The starting design is a largely helical minibinder of 92 residues that lays a short strand alongside a strand of its target, a bacterial Tat pathway signal sequence domain protein. All structures here are models of the target–binder complex, and the binding outcomes are predictions drawn from them rather than measurements.

Target: MAQDKPAAESAPKEAIDIELNKLEPGNNGCRAFMVMHNGTARTYSNLQLDLVVFDPKGIIVDQLAVDMAPLSAGKTMVKVFEIAGHDCGNFGRVLLNDVLTCKAGDAAVEHCIDLLVPTSRAPIGFIK

Starting design: SEFEKKYKKAEKKFKKFEKKFGKKNKDFVKNARIVLDQAKLSYDGLPYVFPYGSLSKLKEYAKEADGEEAEEMAELVKEAYELFELVEKKKQ

Predicted starting complex, target first:
Amino acid sequence: MAQDKPAAESAPKEAIDIELNKLEPGNNGCRAFMVMHNGTARTYSNLQLDLVVFDPKGIIVDQLAVDMAPLSAGKTMVKVFEIAGHDCGNFGRVLLNDVLTCKAGDAAVEHCIDLLVPTSRAPIGFIK
Amino acid sequence: SEFEKKYKKAEKKFKKFEKKFGKKNKDFVKNARIVLDQAKLSYDGLPYVFPYGSLSKLKEYAKEADGEEAEEMAELVKEAYELFELVEKKKQ
């Protein structure tokens, strides 16, 4: 009898994991480190994310488009970007609001928002 | 480079606006600083980051203002978009 896995785990599903790994002060803002894992069979040439940033009181302080591509099939990668004009202490939460552009090669990929699974190791949450 | 020349031009216009109108327009100045800083960060680094939240605020303030304030705000918004066009071109 198989007894080594939870009952809800029947088969792996395709997912793109995106972990907000850390935040640290940058030169002109807050530097975000995202650890991405592409658990799909596609290599993405565009993966443009709509990110909404909240302060600790839950008030929106900025909204950004960030392209995480290229992202090769099966690859774990670190993507580092800086959010200008904000100290990291001004952030309380990040929302993955939408996927603005999603392409594999020249072909548009439908429903990429459904593939993305945000998590956080930083002191703030990263939600969908 | 073309980006550096346009960035210096935009920065100079921003400083002029800040000196003349900044006291009355603190939030515009804050968001304009963010947009210009983000353009330079995006030009120099990866991934490309487009700060459309801050840009939207600048456009809103430019529409709400009158006279010379509105004209200078609109000019700064135009220059910011031109900077991001150059960022996009570099990433191609």

Binder Tyr48, Phe50, Tyr52 and Gly53 form backbone hydrogen bonds with target Asp67, Ala65 and Gln63, while binder Val49 rests on target Leu64, Val66 and Phe81. From the binder's second helix, Ile34, Gln38 and Leu41 cover target Glu82, Ala84 and Gly85. Each mutant alters the binder and is compared with the template, the best design so far.

Gln38 to Lys with Leu46 to Phe gives a large predicted loss. The mutant has no reliable placement on the target. The helical Gln38 had hydrogen-bonded to the backbone of target Glu82 and Ala84, whereas loop residue Leu46 only grazed target Val80. A charged amine may substitute poorly for the neutral amide, though either mutation could be responsible.

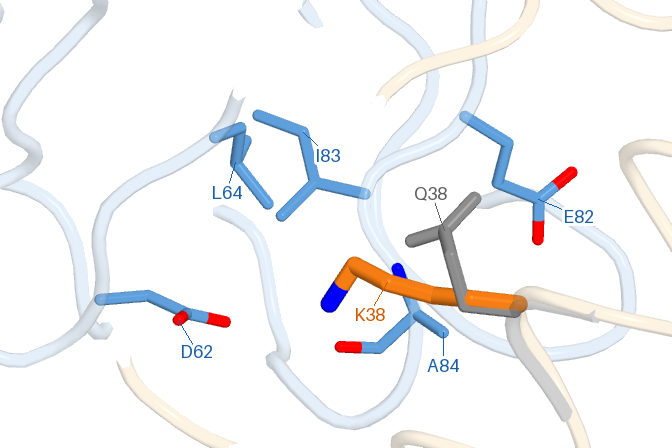
Gln38 to Lys, overlaid on the template pose near target Glu82 and Ala84, with the old side chain gray, the new one orange and target residues blue. The close-ups each come from a single predicted structure, whose polar contacts are dashed; the text goes by what most predictions agree on, which may be fewer bonds.

Gln38 to Glu with Lys57 to Pro is predicted to impair binding severely. Again the complex cannot be modeled with confidence. Glutamate lacks the amide's hydrogen-bond donor, and proline may disturb the third helix, where Lys57 only brushed target Val61.

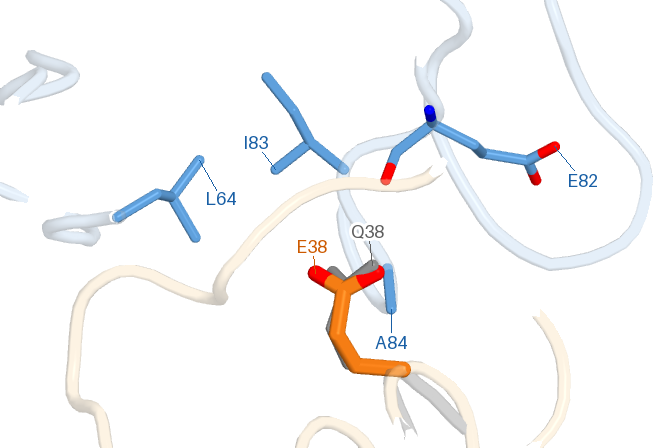
Gln38 to Glu, overlaid on the template pose near target Glu82, Ile83 and Ala84.

Pro51 to Gln with Gly53 to Arg is computed to be highly unfavorable. No dependable binding mode emerges. Pro51, in the binder's strand, lay lightly against target Gln63 and Leu64. Gly53 bonded to the backbone of target Gln63, an approach perhaps too close to admit arginine.

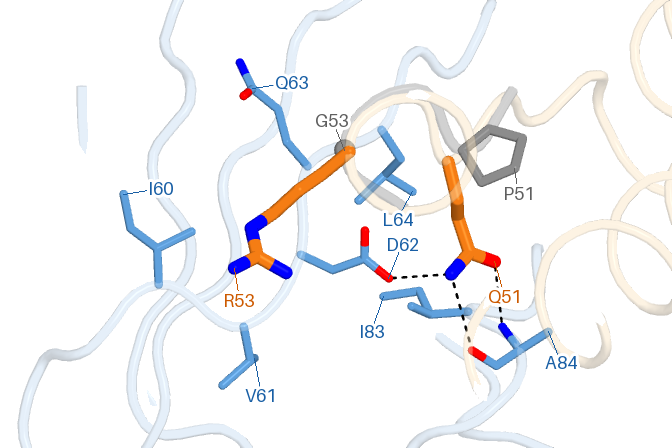
Pro51 to Gln and Gly53 to Arg near target Asp62, Gln63 and Leu64.

Pairing Pro51 to Gln with Tyr52 to Glu yields a predicted loss. The binder shifts to another pose, with Gln51 against target Val66 and bonded to the backbone of target Glu82. Tyr52, in the third helix, had spread across target Asp50, Gln63, Leu64, Ala65 and Leu100, but Glu52 merely skims target Gln48. Losing the backbone bond to target Gln63 may help explain the shift.

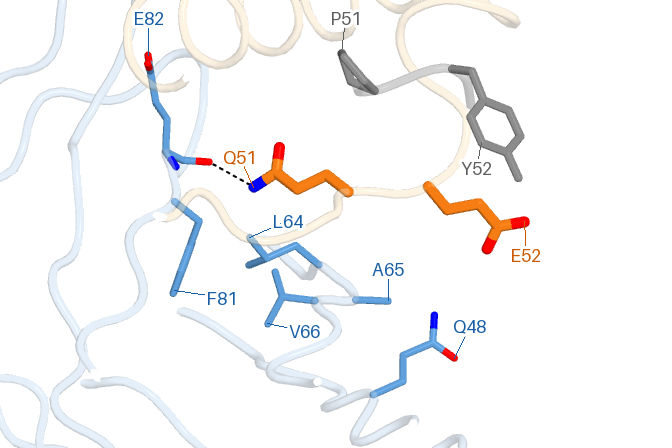
Tyr52 to Glu and Pro51 to Gln near target Gln48, Val66 and Glu82, with the old binder overlaid on the new pose.

Glu69 to Asp is computed to be neutral. This fourth-helix position makes no lasting target contact with either acid. A hydrogen bond from binder Ser54 to target Asp62 disappears at no evident cost.

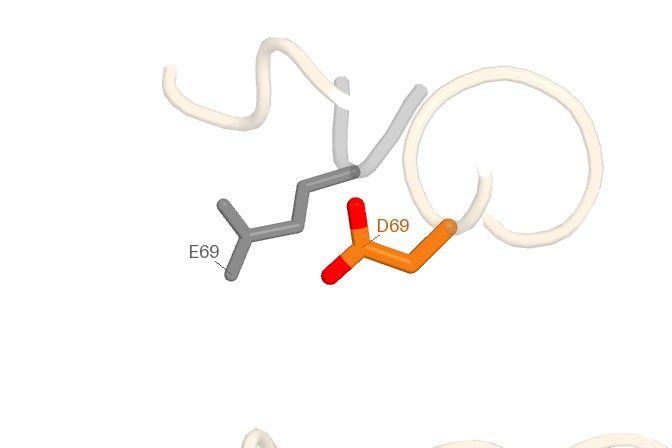
Glu69 to Asp, with no target residue close enough to draw.

Gln38 to Val alone is predicted to diminish binding sharply. The mutant finds no convincing pose. Valine cannot make the side-chain bonds to the backbone of target Glu82 and Ala84, and this single mutation suggests that the site suits glutamine's combination of reach and neutral polarity.

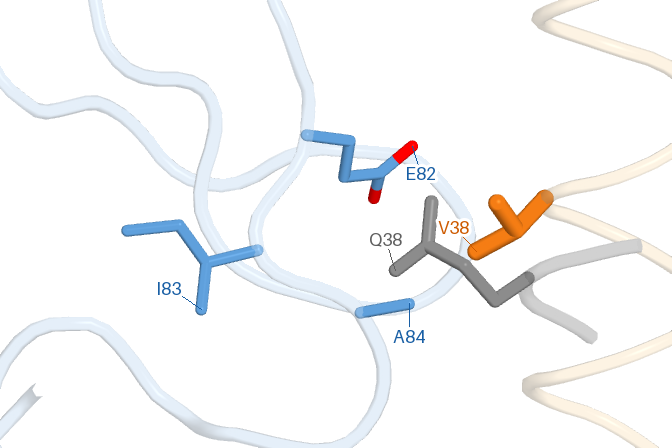
Gln38 to Val near target Glu82, Ile83 and Ala84.

The mutant combining Val49 to Phe and Gly53 to His underperforms badly in silico. Its placement is uncertain. Both mutations put rings where the binder lay close to the target: Val49 against target Leu64, Val66 and Phe81, and Gly53 against target Gln63. Crowding at either position is plausible.

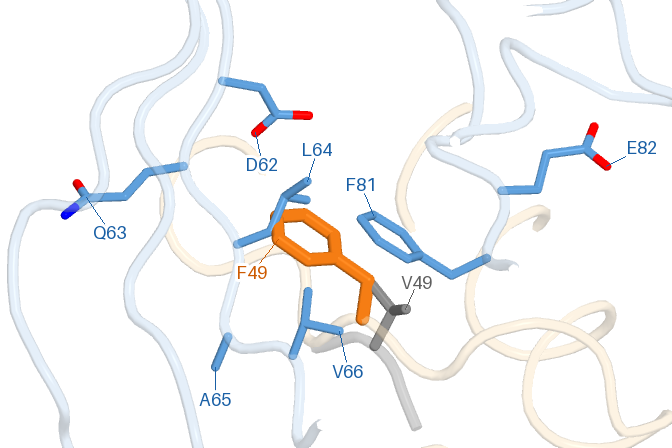
Val49 to Phe, overlaid on the template pose near target Leu64, Val66 and Phe81.

Tyr52 to Val brings a predicted gain and becomes the template. Valine keeps the backbone bond to target Gln63 and packs against target Gln63 and Leu64, giving up the tyrosine's side-chain hydrogen bonds and wider reach. Binder Tyr48 now leans on target Asp67, while binder Asp37 leaves target Asn28 and binder Gln38 leaves target Ala84. A compact side chain may seat the strand better, although the contacts alone do not establish why.

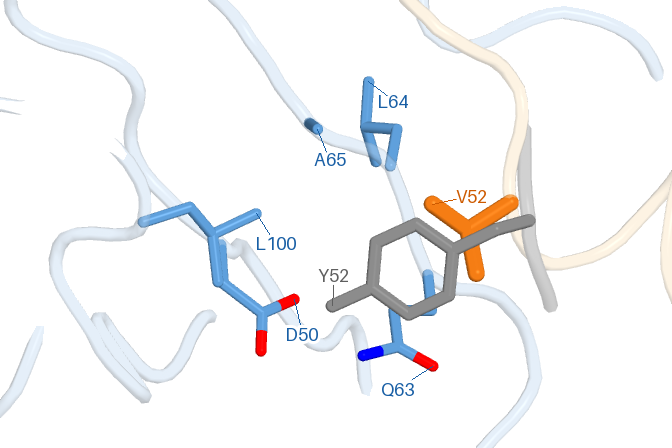
Tyr52 to Val near target Asp50, Gln63, Leu64 and Leu100.

Gln38 to Met with Lys89 to Ala is predicted to impair binding. In this template Gln38 only grazes target Glu82, and methionine similarly skims target Glu82 and Ala84. Position 89, in the fourth helix, has no persistent contact before or after. Such small differences leave the loss unexplained.

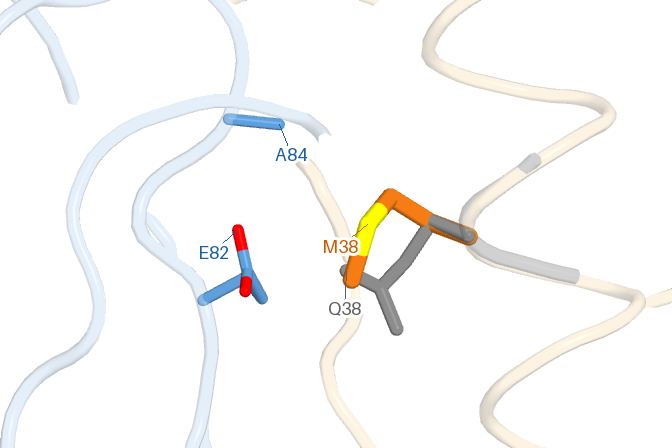
Gln38 to Met near target Glu82 and Ala84.

A large predicted loss follows Gln38 to Glu with Gly53 to Pro. The models settle on no trustworthy pose. Proline lacks a backbone NH and may disrupt the bond Gly53 made to target Gln63, while Glu38 would bring a negative charge near target Glu82.

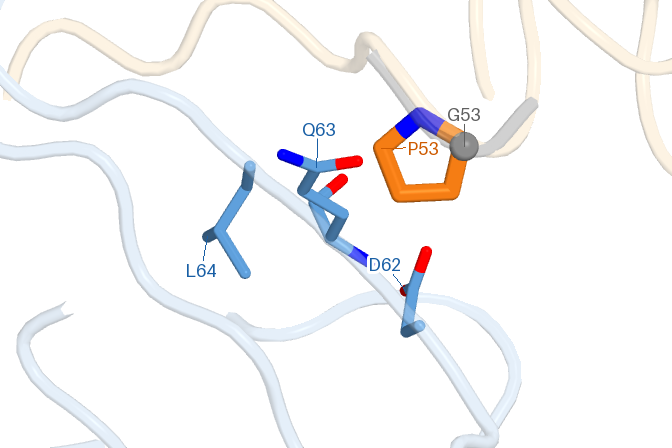
Gly53 to Pro, overlaid on the template pose near target Asp62, Gln63 and Leu64.

Leu41 to Ile with Val52 to Thr leaves predicted binding essentially unchanged, and the template stays. Ile41 packs against target Glu82 and Ala84, where the template's leucine had no stable contact. Thr52 retains the main-chain bond to target Gln63 and trades valine's packing for hydrogen bonds to the backbone of target Gln63 and Leu64. Binder Gln38 regains target Ala84, while binder Tyr48 stops packing on target Asp67. These changes may offset one another.

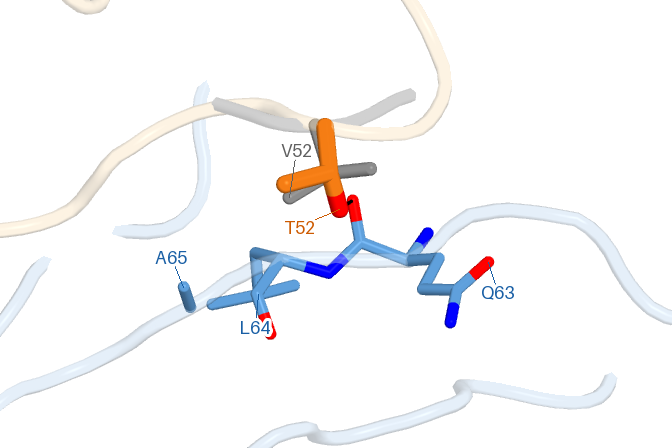
Val52 to Thr near target Gln63, Leu64 and Ala65.

Pro47 to Val with Phe50 to Ile outperforms the template in silico, and both mutations are carried forward. In the loop, Val47 lightly touches target Val80 and Phe81, where proline rested on Val80. Ile50 preserves the backbone bond to target Ala65. Binder Lys30 and Lys91 gain hydrogen bonds to the backbone of target Gly85 and Ala69, respectively. Both new residues are β-branched and may favor an extended chain, but their contributions cannot be separated.

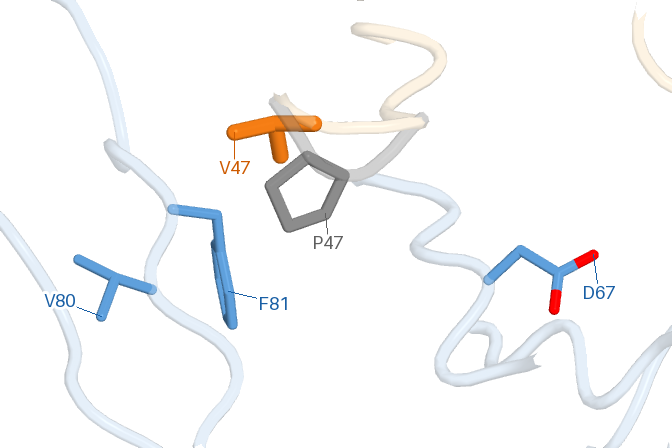
Pro47 to Val near target Asp67, Val80 and Phe81.

Lys30 to Leu with Gly53 to Ala is computed to be strongly unfavorable. Leucine forfeits the bond from the second helix to target Gly85. Ala53 keeps its backbone bond to target Gln63 and sets its methyl against target Asp62. Even that addition may be too much here, though the lysine's removal confounds the comparison.

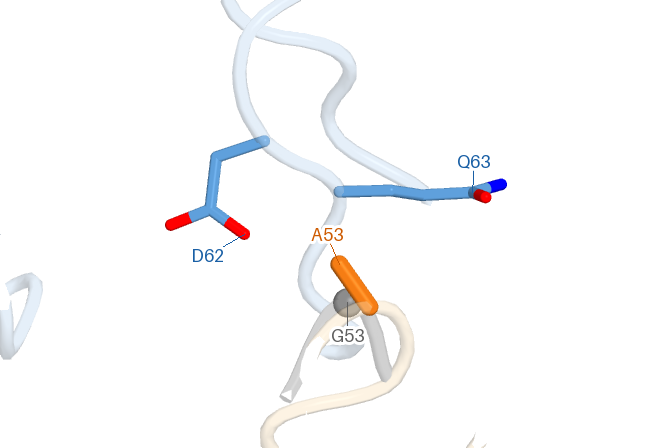
Gly53 to Ala near target Asp62 and Gln63.

Val49 to Ala causes a steep predicted loss. Valine packed against target Leu64 and Val66, whereas alanine scarcely reaches them, probably leaving this hydrophobic patch underfilled. Binder Val47 settles onto target Val80, and binder Lys30 loses its bond to target Gly85.

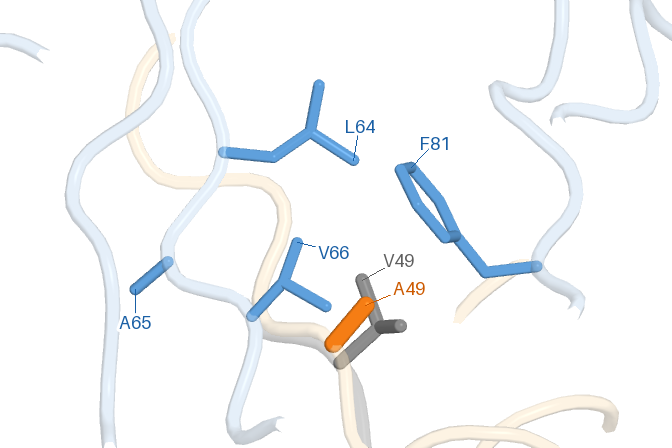
Val49 to Ala near target Leu64, Val66 and Phe81.

Ile34 to Gly is predicted to diminish binding greatly. Isoleucine covered target Ala84, while glycine makes only glancing contact with target Asn28 and Ala84 and may also loosen the helix. Binder Lys30 switches to a salt bridge with target Asp87, and binder Arg33 and Asp37 engage target Asn28. These additions apparently cannot replace the lost packing, which extends to binder Val52 on target Leu64.

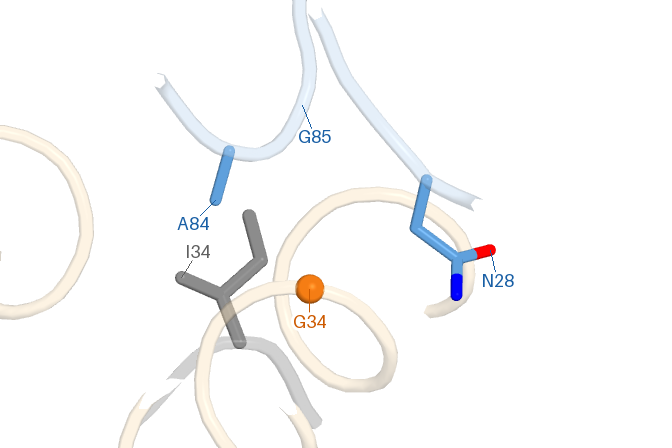
Ile34 to Gly near target Asn28, Ala84 and Gly85.

Tyr48 to Phe with Glu85 to Lys is predicted to boost binding, and this mutant becomes the template. Phe48 retains the backbone bond to target Asp67 without the tyrosine's packing. Binder position 85, in the fourth helix, has no sustained target contact either way. Binder Gln38 recovers its bonds to target Glu82 and Ala84, as binder Lys30 and Lys91 lose theirs. The gain may reflect a better-seated second helix or a charge better suited to the acidic site, so neither mutation can be credited alone.

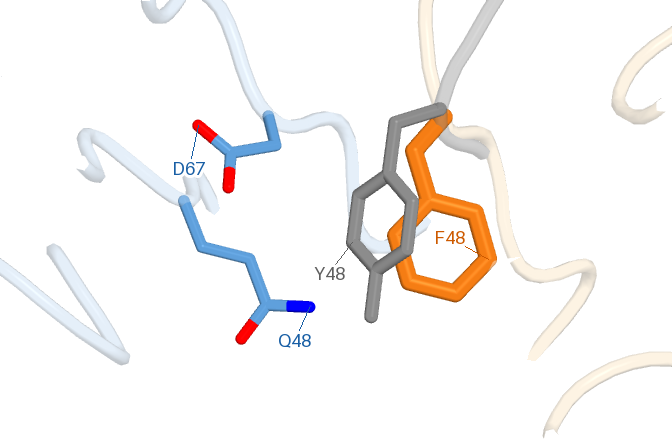
Tyr48 to Phe near target Gln48 and Asp67.

Ile34 to Tyr with Ile50 to Tyr falls far short of the template in silico. Tyr34 still meets target Ala84 but loses Gly85, and Tyr50 adds packing to its backbone bond with target Ala65. Binder Gln38 and Leu41 both stop packing on target Ala84, suggesting that added bulk unseats the helix.

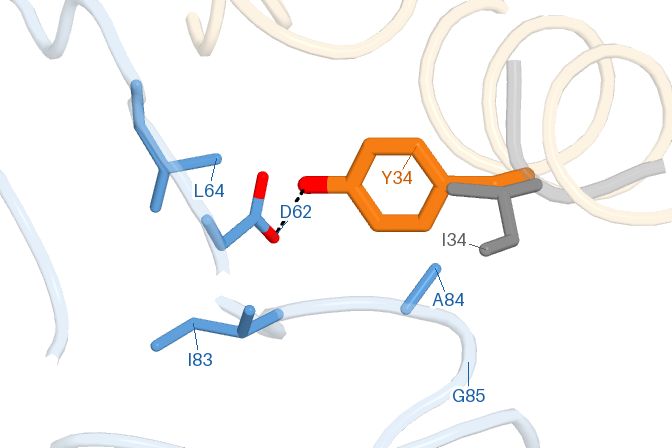
Ile34 to Tyr near target Leu64, Ala84 and Gly85.

Phe48 to Trp is computed to be markedly unfavorable. Tryptophan keeps the backbone bond to target Asp67 and packs against that residue. Binder Lys30 and Lys91 regain contacts, but binder Gln38 loses its hold on target Glu82 and Ala84. The larger ring may shift the binder, although the contacts do not fully account for so large a loss.

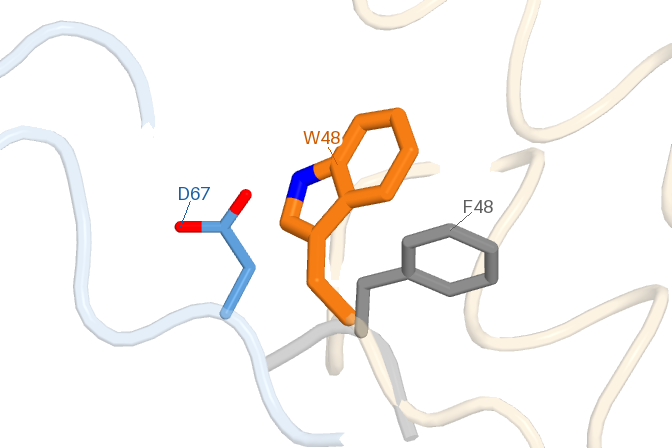
Phe48 to Trp beside target Asp67.

The best design overall carries Pro47 to Val, Tyr48 to Phe, Phe50 to Ile, Tyr52 to Val and Glu85 to Lys. It shows a large predicted gain over the start, with a confidently modeled interface.

Final design: SEFEKKYKKAEKKFKKFEKKFGKKNKDFVKNARIVLDQAKLSYDGLVFVIPVGSLSKLKEYAKEADGEEAEEMAELVKEAYELFKLVEKKKQ

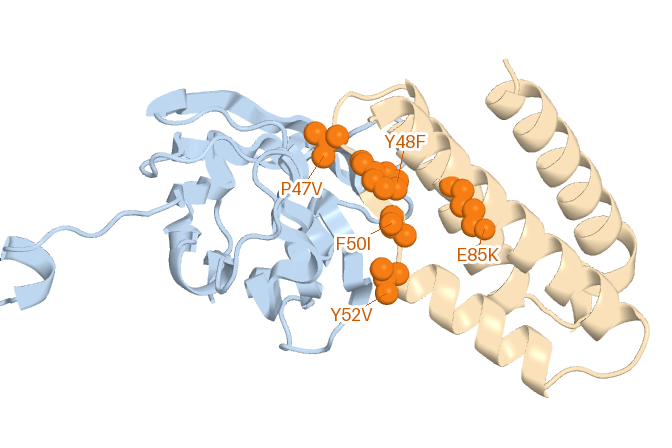
The final complex, with the target pale blue, the binder pale orange and side chains that differ from the start as orange spheres.

For this target, the predictions favor unbroken backbone pairing of binder positions 48, 50, 52 and 53 with target Asp67, Ala65 and Gln63. Along that segment they favor valine at 49, filling the patch of target Leu64, Val66 and Phe81, and a compact β-branched residue at 52. Phe48 is preferred to tryptophan, and Val47 and Ile50 are supported as a pair. Glycine is the safest choice at 53, although its replacements were never tested alone. On the second helix, the models favor aliphatic side chains at 34 and 41 over target Ala84, with glutamine at 38 to bond to the target backbone. They argue against shrinking Ile34 or Val49, replacing Gln38, or adding bulky rings where the two proteins already fit closely.